Designing an antibody Fv against an HTH cro/C1-type domain-containing protein

The target is an HTH cro/C1-type domain-containing protein, or one domain of it: MVKPTRVTNSIRIIREGAGLTQAELAAQIGVTRQTLIAIEQGKYSPSLELAFQIARVFAVGLDDIFQYPADPSAKERS

The starting Fv, numbered sequentially along each chain: VH: EVQLQQSGPELVKPGASVKISCKASGYVSKKTVFNWVKQSHGKSLEWIGNIRLYSGSTSYNQKFKGKATLTVDKSSTTAYMELRSLTSEDSAVYYCTRSLEGFTGFRYWGQGTTLTVSS VL: DIVMTQSHKFMSTSVGDRVSITCKASQDISNYLAWYQQKPGQSPKLLIYSASDRYTGVPDRFTGSGSGTDFTFTISSVQAEDLAVYYCQQEYSEPYTFGGGTKLEIK

A model of the two together, with the target as the first chain:
């Protein structure tokens, strides 16, 4: 069952920047292509283990891939 | 959006040298490999060599050793190919491409740089 | 050097037809074969990698098959925009080599 998440990610951007297909990345991290699609779309957050595996594929840090957006009330600052 | 932007066309005299640039924009993975490909006058494609973005390590087609020198600037994510001792046989379109270490396929291609060598 | 041979330099077909382009390697290259499309005035574009895997954004009508030395690229229902030269390429060993290309002409 997919849970909503505030975590956003740049997986599609980084994957496309590297030139990998969704099928290739899914195979590298041991998930189905459909599971990867759901993660890219932000349907749910991957486990911590899976998040590190994704980061390792691209040789980047977690902060390069995943974000936790600012508090929605932050529009008082703009 | 991934783009490879090559420097513009070159018209040069025999015996000269030319340096072609290829700038990658968007996210550029540390595992990026730049390949260079020659296409003579609507003919087939020839692999010249490649250079790994991060290490600067190169491999050359033996046919182009002494003709081509590949370098890269990591900070600007720009690859360079220098061609020396030019002859009319070097007249061609030259492409830079990107592949990824551990994976097949030249996945992104620049627009090409036309080199014309004439006296 | 591994020689890649595309036996047909030209092929003529009509919209809606099925067409197959062949490529033969001079030695076993496993599945380290790619297919590229080059439309008039454009750079080559990757269609198929690892002999049979479609790259991102490549329509289902484009398929690749084969392994070892004999490879086939198929367009199941040719469209007008498929006018191009098609190249195979091995990445089994350096120097990476391309086939001579097959120009697909559409009537």
């Amino acid at each position: 069952m997919v849970k909503p998440t505030r975590v956003t990610n740049s997986i599609r951007i980084i994957r496309e920047g590297a030139g990998l297909t969704q099928a290739e990345l899914a195979a590298q991290i041991g998930v189905t292509r459909q599971t990867l699609i759901a993660i890219e779309q932000g349907k749910y957050s991957p486990s911590l283990e899976l998040a590190f595996q994704i980061a390792r594929v691209f040789a980047v840090g977690l902060d390069d891939i995943f974000q936790y957006p600012a508090d929605p009330s932050a529009k008082e600052r703009s | 959006e991934v783009q490879l932007q090559q420097s513009g066309p070159e018209l040069v005299k025999p015996g000269a040298s030319v340096k072609i640039s290829c700038k990658a924009s968007g996210y550029v993975s540390k595992k990026t490999v730049f390949n260079w490909v020659k296409q003579s006058h609507g003919k087939s494609l020839e692999w010249i060599g490649n250079i790994r973005l991060y290490s600067g390590s190169t491999s050359y087609n033996q046919k182009f050793k002494g003709k081509a020198t590949l370098t890269v600037d990591k900070s600007s994510t720009t690859a360079y190919m220098e061609l020396r001792s030019l002859t009319s046989e070097d007249s061609a379109v030259y492409y830079c491409t990107r592949s990824l270490e551990g994976f097949t396929g030249f996945r992104y291609w620049g627009q090409g740089t036309t080199l014309t060598v004439s006296s | 050097d591994i020689v890649m041979t595309q036996s047909h330099k030209f092929m003529s077909t009509s919209v809606g037809d099925r067409v197959s382009i062949t490529c033969k390697a001079s030695q076993d290259i496993s599945n380290y074969l790619a297919w590229y499309q080059q439309k008039p005035g454009q750079s080559p574009k990757l269609l198929i990698y690892s002999a049979s895997d479609r790259y991102t954004g490549v329509p289902d009508r484009f398929t690749g098959s084969g392994s070892g030395t004999d490879f086939t690229f198929t367009i199941s229902s040719v469209q007008a925009e498929d006018l191009a030269v098609y190249y195979c390429q091995q990445e089994y060993s350096e120097p990476y080599t391309f086939g001579g290309g097959t120009k697909l002409e559409i009537k």

Every structure and binding outcome here comes from computation rather than experiment.

Does heavy-chain p.Tyr27Phe + p.Arg107Leu + light-chain p.Arg54Glu make the Fv bind better? Tyr27 rests against target Ile14 and Gly17. Arg107 lies on target Gly19, hydrogen-bonds to its backbone and forms a salt bridge with target Glu24. Arg54 grazes target Thr21.

Result: No, predicted binding is worse, and the starting design remains the parent sequence. The mutant has no reliable pose. Leucine cannot supply arginine's polar bonds, a plausible cost, though the replacements are not tested separately.

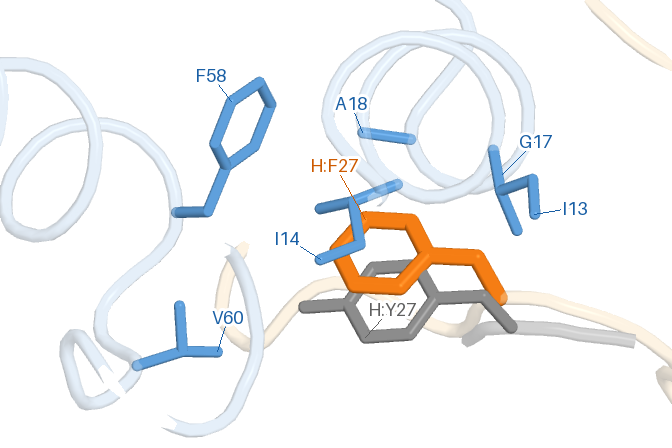
Heavy-chain p.Tyr27Phe overlaid on the parent pose near target Ile13, Ile14 and Gly17, with the old side chain gray, the new one orange and target residues blue. In every panel, a dashed line is a polar contact in that particular model; the text goes by what most predictions agree on, which may be fewer bonds.

True or false: heavy-chain p.Leu100Tyr + light-chain p.Tyr55Phe binds about as well as the parent sequence? Leu100, in CDR-H3, sits against target Ala18 and Leu20. Tyr55 covers target Gly19 and Thr21 and hydrogen-bonds to the Gly19 backbone.

Result: False; the mutant is predicted to bind better and becomes the parent sequence. Tyr100 keeps the Ala18 contact and hydrogen-bonds to the backbone of target Val57, while Phe55 only brushes its former partners. Heavy-chain Tyr27 gains target Ile13, and heavy-chain Ser29 loses target Ala18. Tyrosine's longer reach and hydroxyl at position 100 may outweigh the bond lost at 55.

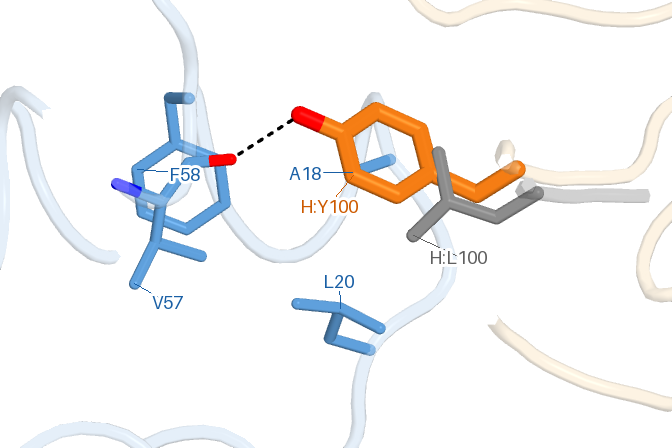
Heavy-chain p.Leu100Tyr with target Ala18, Leu20, Val57 and Phe58.

If we can afford only improvements, does heavy-chain p.Tyr54Arg + p.Phe103Tyr + light-chain p.Phe55Tyr qualify? Tyr54 has no stable target contact, Phe103 lies against target Leu20 and Gln28, and Phe55 skims target Gly19 and Thr21.

Result: It does not; predicted binding falls sharply, and no trustworthy pose emerges. Tyr55 was tolerated in the starting design, so suspicion falls more on the added charge at 54 or the hydroxyl at 103, which may fit poorly near Leu20.

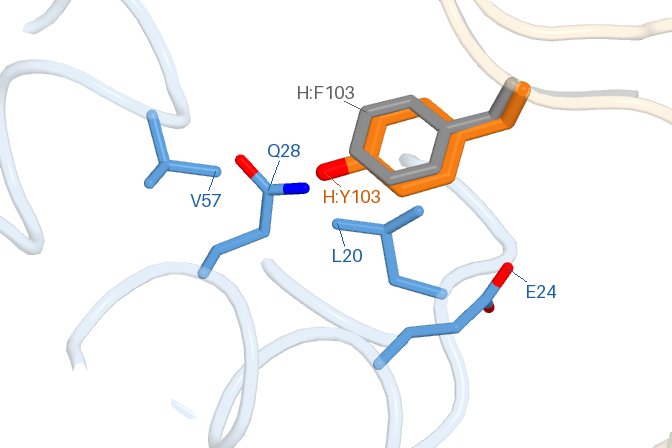
Heavy-chain p.Phe103Tyr overlaid on the parent pose near target Leu20, Glu24 and Gln28.

If we introduce heavy-chain p.Tyr100Met + p.Arg107Thr + light-chain p.Thr56Asn, should we expect improvement? Tyr100 touches target Ala18 and bonds to the Val57 backbone, Arg107 holds target Gly19 and Glu24, and Thr56 lightly touches target Leu20 and Thr21.

Result: No, expect a large decline, with the Fv's placement left uncertain. Methionine lacks the hydroxyl, and threonine is short and uncharged, so polar anchors probably disappear at both heavy-chain positions.

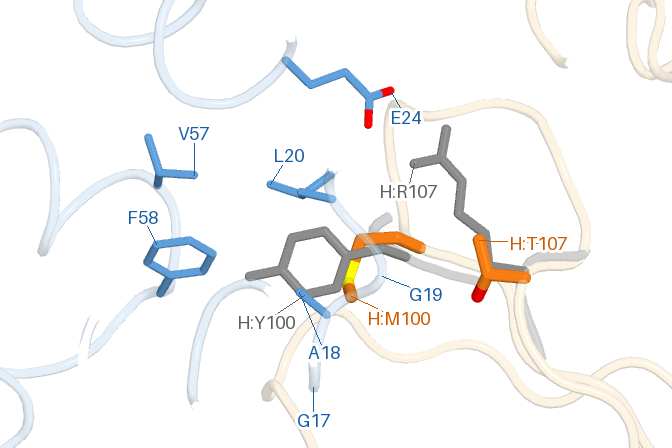
Heavy-chain p.Tyr100Met + p.Arg107Thr overlaid on the parent pose near target Ala18, Gly19, Glu24 and Val57.

Will heavy-chain p.Tyr27Asp + p.Tyr100Trp + light-chain p.Tyr49Arg engage the target more strongly? Tyr27 leans on target Ile13 and Ile14, and Tyr100 meets target Ala18 and Val57. Tyr49, a framework residue, contacts target Thr21 and Glu24 and hydrogen-bonds to Thr21.

Result: No, far less strongly in the prediction, which settles on no convincing arrangement. Aspartate would put a charge against hydrophobic isoleucines, and tryptophan cannot place a hydrogen-bond donor where tyrosine does. Either could contribute, as could losing Tyr49.

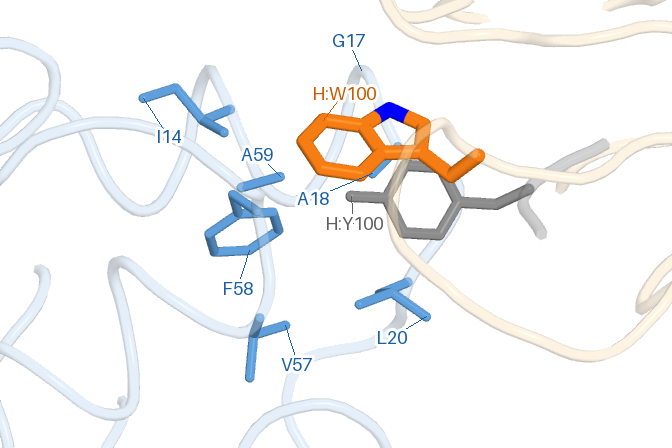
Heavy-chain p.Tyr100Trp with target Ala18, Leu20, Val57 and Phe58.

Should heavy-chain p.Phe103Asn + p.Arg107Lys + light-chain p.Tyr49Arg keep, gain or lose binding? Phe103 covers target Leu20 and Gln28, Arg107 links target Gly19 and Glu24, and Tyr49 lies over target Thr21 and Glu24.

Result: It is predicted to lose a great deal, and its pose is unresolved. Positive charges near Glu24 look attractive but do not suffice here. Lysine may be unable to reach both of arginine's partners, and the other replacements remove aromatic surface.

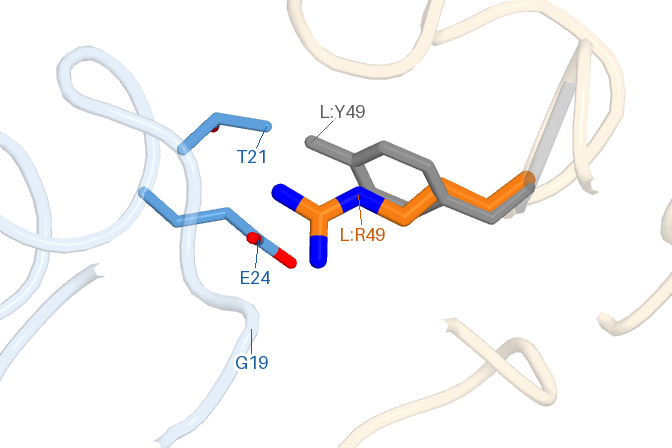
Light-chain p.Tyr49Arg overlaid on the parent pose near target Gly19, Thr21 and Glu24.

Does heavy-chain p.Tyr27Val + p.Arg107Tyr improve binding? Tyr27 contacts target Ile13 and Ile14, while Arg107 bonds to the backbone of target Gly19 and pairs with target Glu24.

Result: No, predicted binding is much worse, without a dependable pose. Valine is hydrophobic but perhaps too short to reach the isoleucines, and tyrosine cannot form the salt bridge.

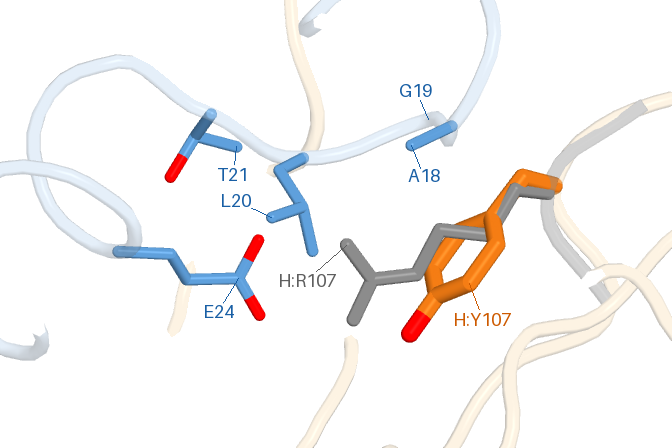
Heavy-chain p.Arg107Tyr overlaid on the parent pose near target Gly19, Leu20 and Glu24.

Is it true that heavy-chain p.Lys30Arg + p.Phe103Asn + light-chain p.Phe55Pro binds about as well as the parent sequence? Lys30 rests on target Ala59, Phe103 on target Leu20 and Gln28, and Phe55 just reaches target Gly19 and Thr21.

Result: False; the mutant is predicted to bind far worse and cannot be placed reliably. Small, polar asparagine probably covers Leu20 poorly, and proline may distort CDR-L2. The effect of the conservative replacement at 30 cannot be separated out.

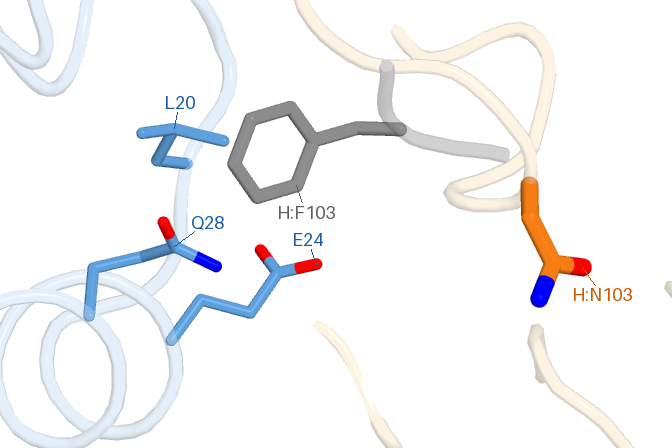
Heavy-chain p.Phe103Asn overlaid on the parent pose near target Leu20, Glu24 and Gln28.

Does heavy-chain p.Ser29Asn + p.Arg52Lys + p.Tyr54Leu earn a place on a budget reserved for better binders? Ser29 is in CDR-H1 and the others are in CDR-H2; none keeps a consistent contact with the target.

Result: It does; predicted binding rises greatly, and this becomes the parent sequence. Asn29 hydrogen-bonds to the backbone of target Ile14 and Ala18 and nestles against Gly17 and Ala18. Lys52 and Leu54 still make no lasting contact. Heavy-chain Lys30 gains a bond to the target Ala59 backbone and heavy-chain Tyr100 gains target Phe58, while heavy-chain Lys31 loses its bond to the target Val57 backbone. Asparagine is the likeliest contributor, since its amide reaches farther than serine's hydroxyl and can both donate and accept hydrogen bonds.

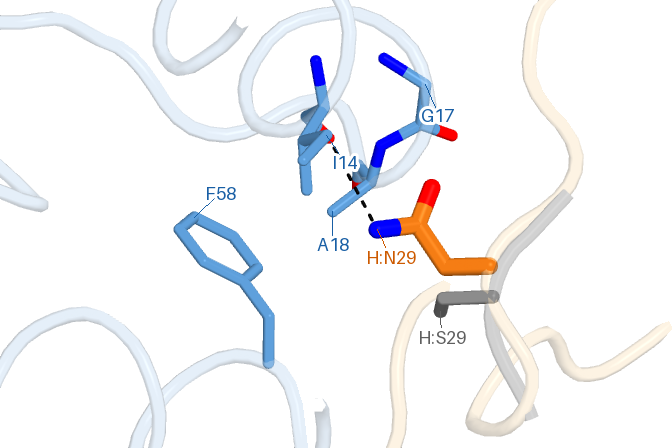
Heavy-chain p.Ser29Asn with target Ile14, Gly17, Ala18 and Phe58.

Should we expect improvement from heavy-chain p.Asn29Ser + light-chain p.Arg54Lys? Asn29 bonds to the backbone of target Ile14 and Ala18 and touches Gly17. Arg54 makes only glancing contact with target Thr21.

Result: No, expect a steep decline. Ser29 merely grazes target Phe58, and heavy-chain Lys30 loses its bond to target Ala59. Light-chain Lys54 brushes Thr21 just as arginine does. Because the CDR-H2 replacements are still present, this supports Asn29 as the main source of the earlier gain, although it is not changed alone.

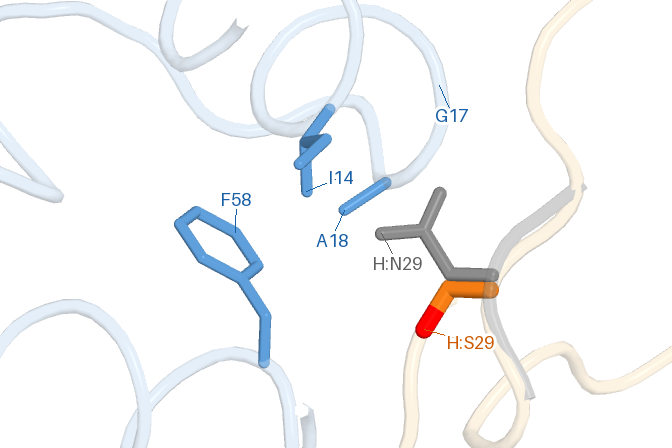
Heavy-chain p.Asn29Ser with target Ile14, Gly17, Ala18 and Phe58.

Will heavy-chain p.Tyr100Leu + p.Tyr108Leu + light-chain p.Tyr49Glu grip the target more strongly? Tyr100 contacts target Ala18, Leu20 and Phe58 and bonds to the Val57 backbone. Tyr108 lies on target Gly19 and bonds to the Glu16 backbone. Tyr49 now hydrogen-bonds to both target Thr21 and Glu24.

Result: No, modelled binding is far weaker and the pose is doubtful. Leu100 permits a pose in the starting design, so it is unlikely to explain everything. Leu108 cannot make tyrosine's hydrogen bond, and Glu49 may repel Glu24.

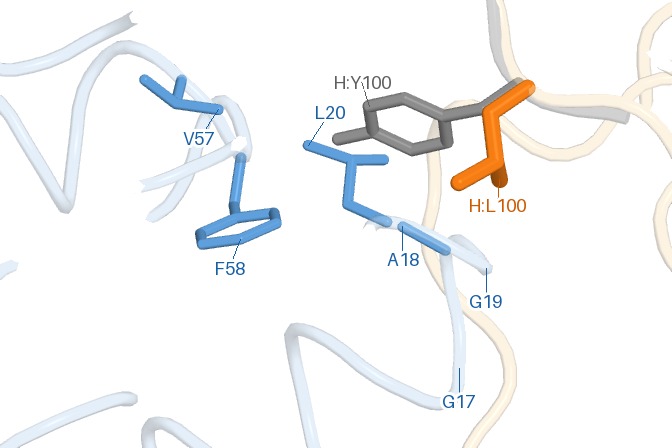
Heavy-chain p.Tyr100Leu overlaid on the parent pose near target Ala18, Leu20, Val57 and Phe58.

Is heavy-chain p.Ser99Gly + p.Thr104Pro + light-chain p.Tyr32Ala likely to keep, gain or lose binding? Ser99 and Thr104 lie in CDR-H3 and Tyr32 in CDR-L1, all without persistent target contacts.

Result: It is predicted to gain binding and becomes the parent sequence. Gly99 just brushes target Ala18, while Pro104 and Ala32 form no stable contact, so contacts do not explain the gain. Glycine and proline might help CDR-H3 adopt its bound shape, but no single replacement can be credited.

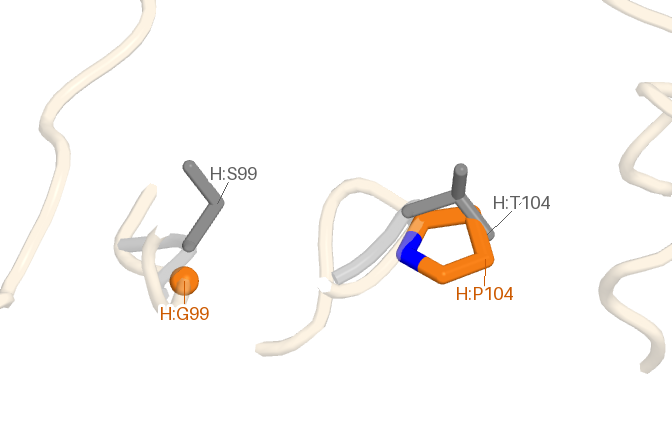
Heavy-chain p.Ser99Gly + p.Thr104Pro, with no target residue near enough to be drawn.

Does heavy-chain p.Tyr100Asp + p.Phe103Tyr + p.Arg107Ile make a better binder? Tyr100 meets target Ala18, Leu20, Val57 and Phe58, Phe103 meets target Leu20 and Gln28, and Arg107 ties target Gly19 to Glu24.

Result: No, computed binding is far worse, with no credible pose. Aspartate would bring charge to a largely hydrophobic patch, and isoleucine gives up the salt bridge. Tyr103 again accompanies a decline, though its share is unknown.

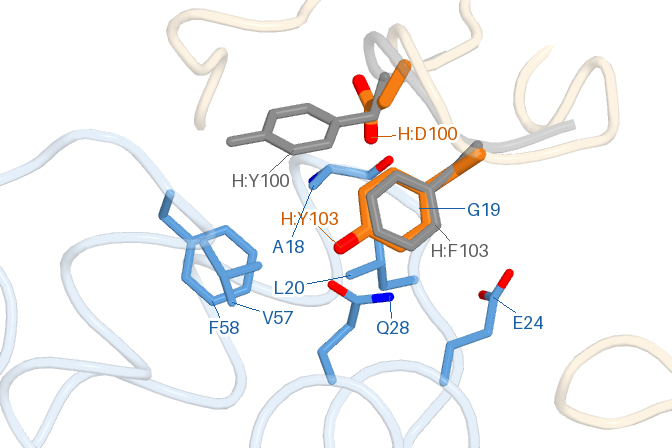
Heavy-chain p.Phe103Tyr + p.Tyr100Asp overlaid on the parent pose near target Ala18, Leu20, Gln28 and Phe58.

True or false: heavy-chain p.Tyr27Phe + p.Phe103Leu + p.Tyr108Met binds about as well as the parent sequence? Tyr27 sits on target Ile13 and Ile14, and Phe103 on target Leu20 and Gln28. Tyr108 covers target Gly19 and bonds to the Glu16 backbone.

Result: False; predicted binding drops heavily, and the Fv's position is uncertain. All the new side chains are hydrophobic, which suggests that this property alone is insufficient. Ring shape at 103 and 108, or the lost hydroxyls, may matter.

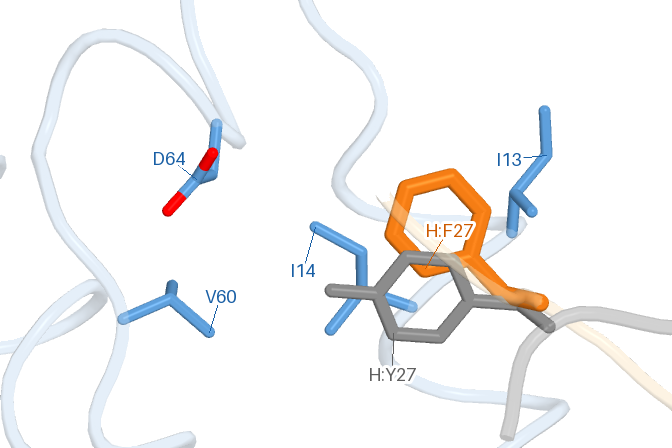
Heavy-chain p.Tyr27Phe with target Ile13, Ile14, Val60 and Asp64.

Does heavy-chain p.Tyr27Leu + p.Phe103Trp + light-chain p.Tyr49Met qualify if we pay only for improvements? Tyr27 contacts target Ile13 and Ile14, Phe103 contacts target Leu20 and Gln28, and Tyr49 hydrogen-bonds to target Thr21 and Glu24.

Result: It does not; predicted binding is much lower, and no secure pose is found. Tryptophan may be too bulky beside Leu20, leucine offers less surface to the isoleucines, and methionine cannot reproduce Tyr49's hydrogen bonds.

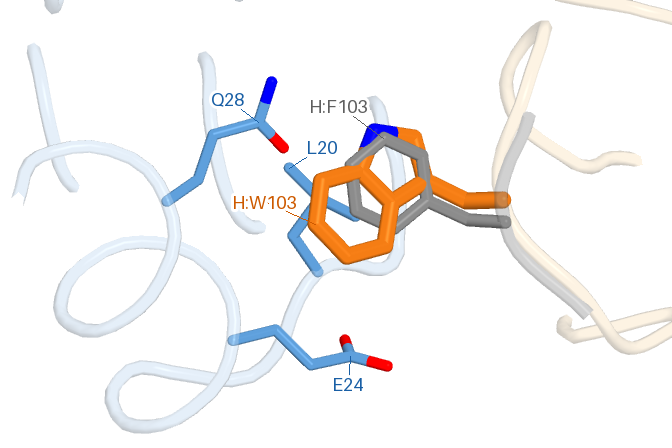
Heavy-chain p.Phe103Trp with target Leu20, Glu24 and Gln28.

The best design carries heavy-chain p.Ser29Asn + p.Arg52Lys + p.Tyr54Leu + p.Ser99Gly + p.Leu100Tyr + p.Thr104Pro + light-chain p.Tyr32Ala + p.Tyr55Phe. It has a confidently modelled interface and is predicted to bind far better than the start.

Its sequence is: VH: EVQLQQSGPELVKPGASVKISCKASGYVNKKTVFNWVKQSHGKSLEWIGNIKLLSGSTSYNQKFKGKATLTVDKSSTTAYMELRSLTSEDSAVYYCTRGYEGFPGFRYWGQGTTLTVSS VL: DIVMTQSHKFMSTSVGDRVSITCKASQDISNALAWYQQKPGQSPKLLIYSASDRFTGVPDRFTGSGSGTDFTFTISSVQAEDLAVYYCQQEYSEPYTFGGGTKLEIK

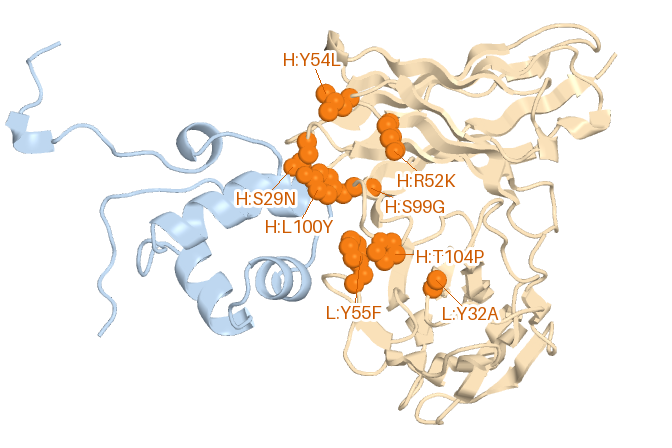
The whole final complex, with the target pale blue, the Fv pale orange and side chains that differ from the start as orange spheres.

What, then, does this target want? The predictions favor hydrogen bonds to the exposed backbone where its Ile13 to Ala18 helix turns into a loop. Heavy-chain Asn29 supplies an amide for target Ile14 and Ala18, and is the best-supported improvement. Heavy-chain Tyr108, Arg98 and Arg107 bond to target Glu16, Gly17 and Gly19 respectively, with Arg107 also pairing with Glu24. Nearby, heavy-chain Tyr100 and Lys30 bond to the backbone of target Val57 and Ala59.

Around these bonds, the predictions favor aromatic rings: heavy-chain Tyr27 on target Ile13 and Ile14, Tyr100 on target Ala18, Leu20 and Phe58, and Phe103 on target Leu20 and Gln28. Light-chain Tyr49 offers both a ring and a hydroxyl to target Thr21 and Glu24, with light-chain Phe55 alongside on Thr21.

They disfavor shortening Asn29 to serine, putting charges on the hydrophobic patches, and replacing heavy-chain Tyr27, Tyr100, Phe103, Arg107 or Tyr108 or light-chain Tyr49, even with similar residues. Because replacements come in groups, these warnings apply most firmly to the combinations tried. The predictions favor keeping those anchors and exploring neighboring loop positions that make little contact.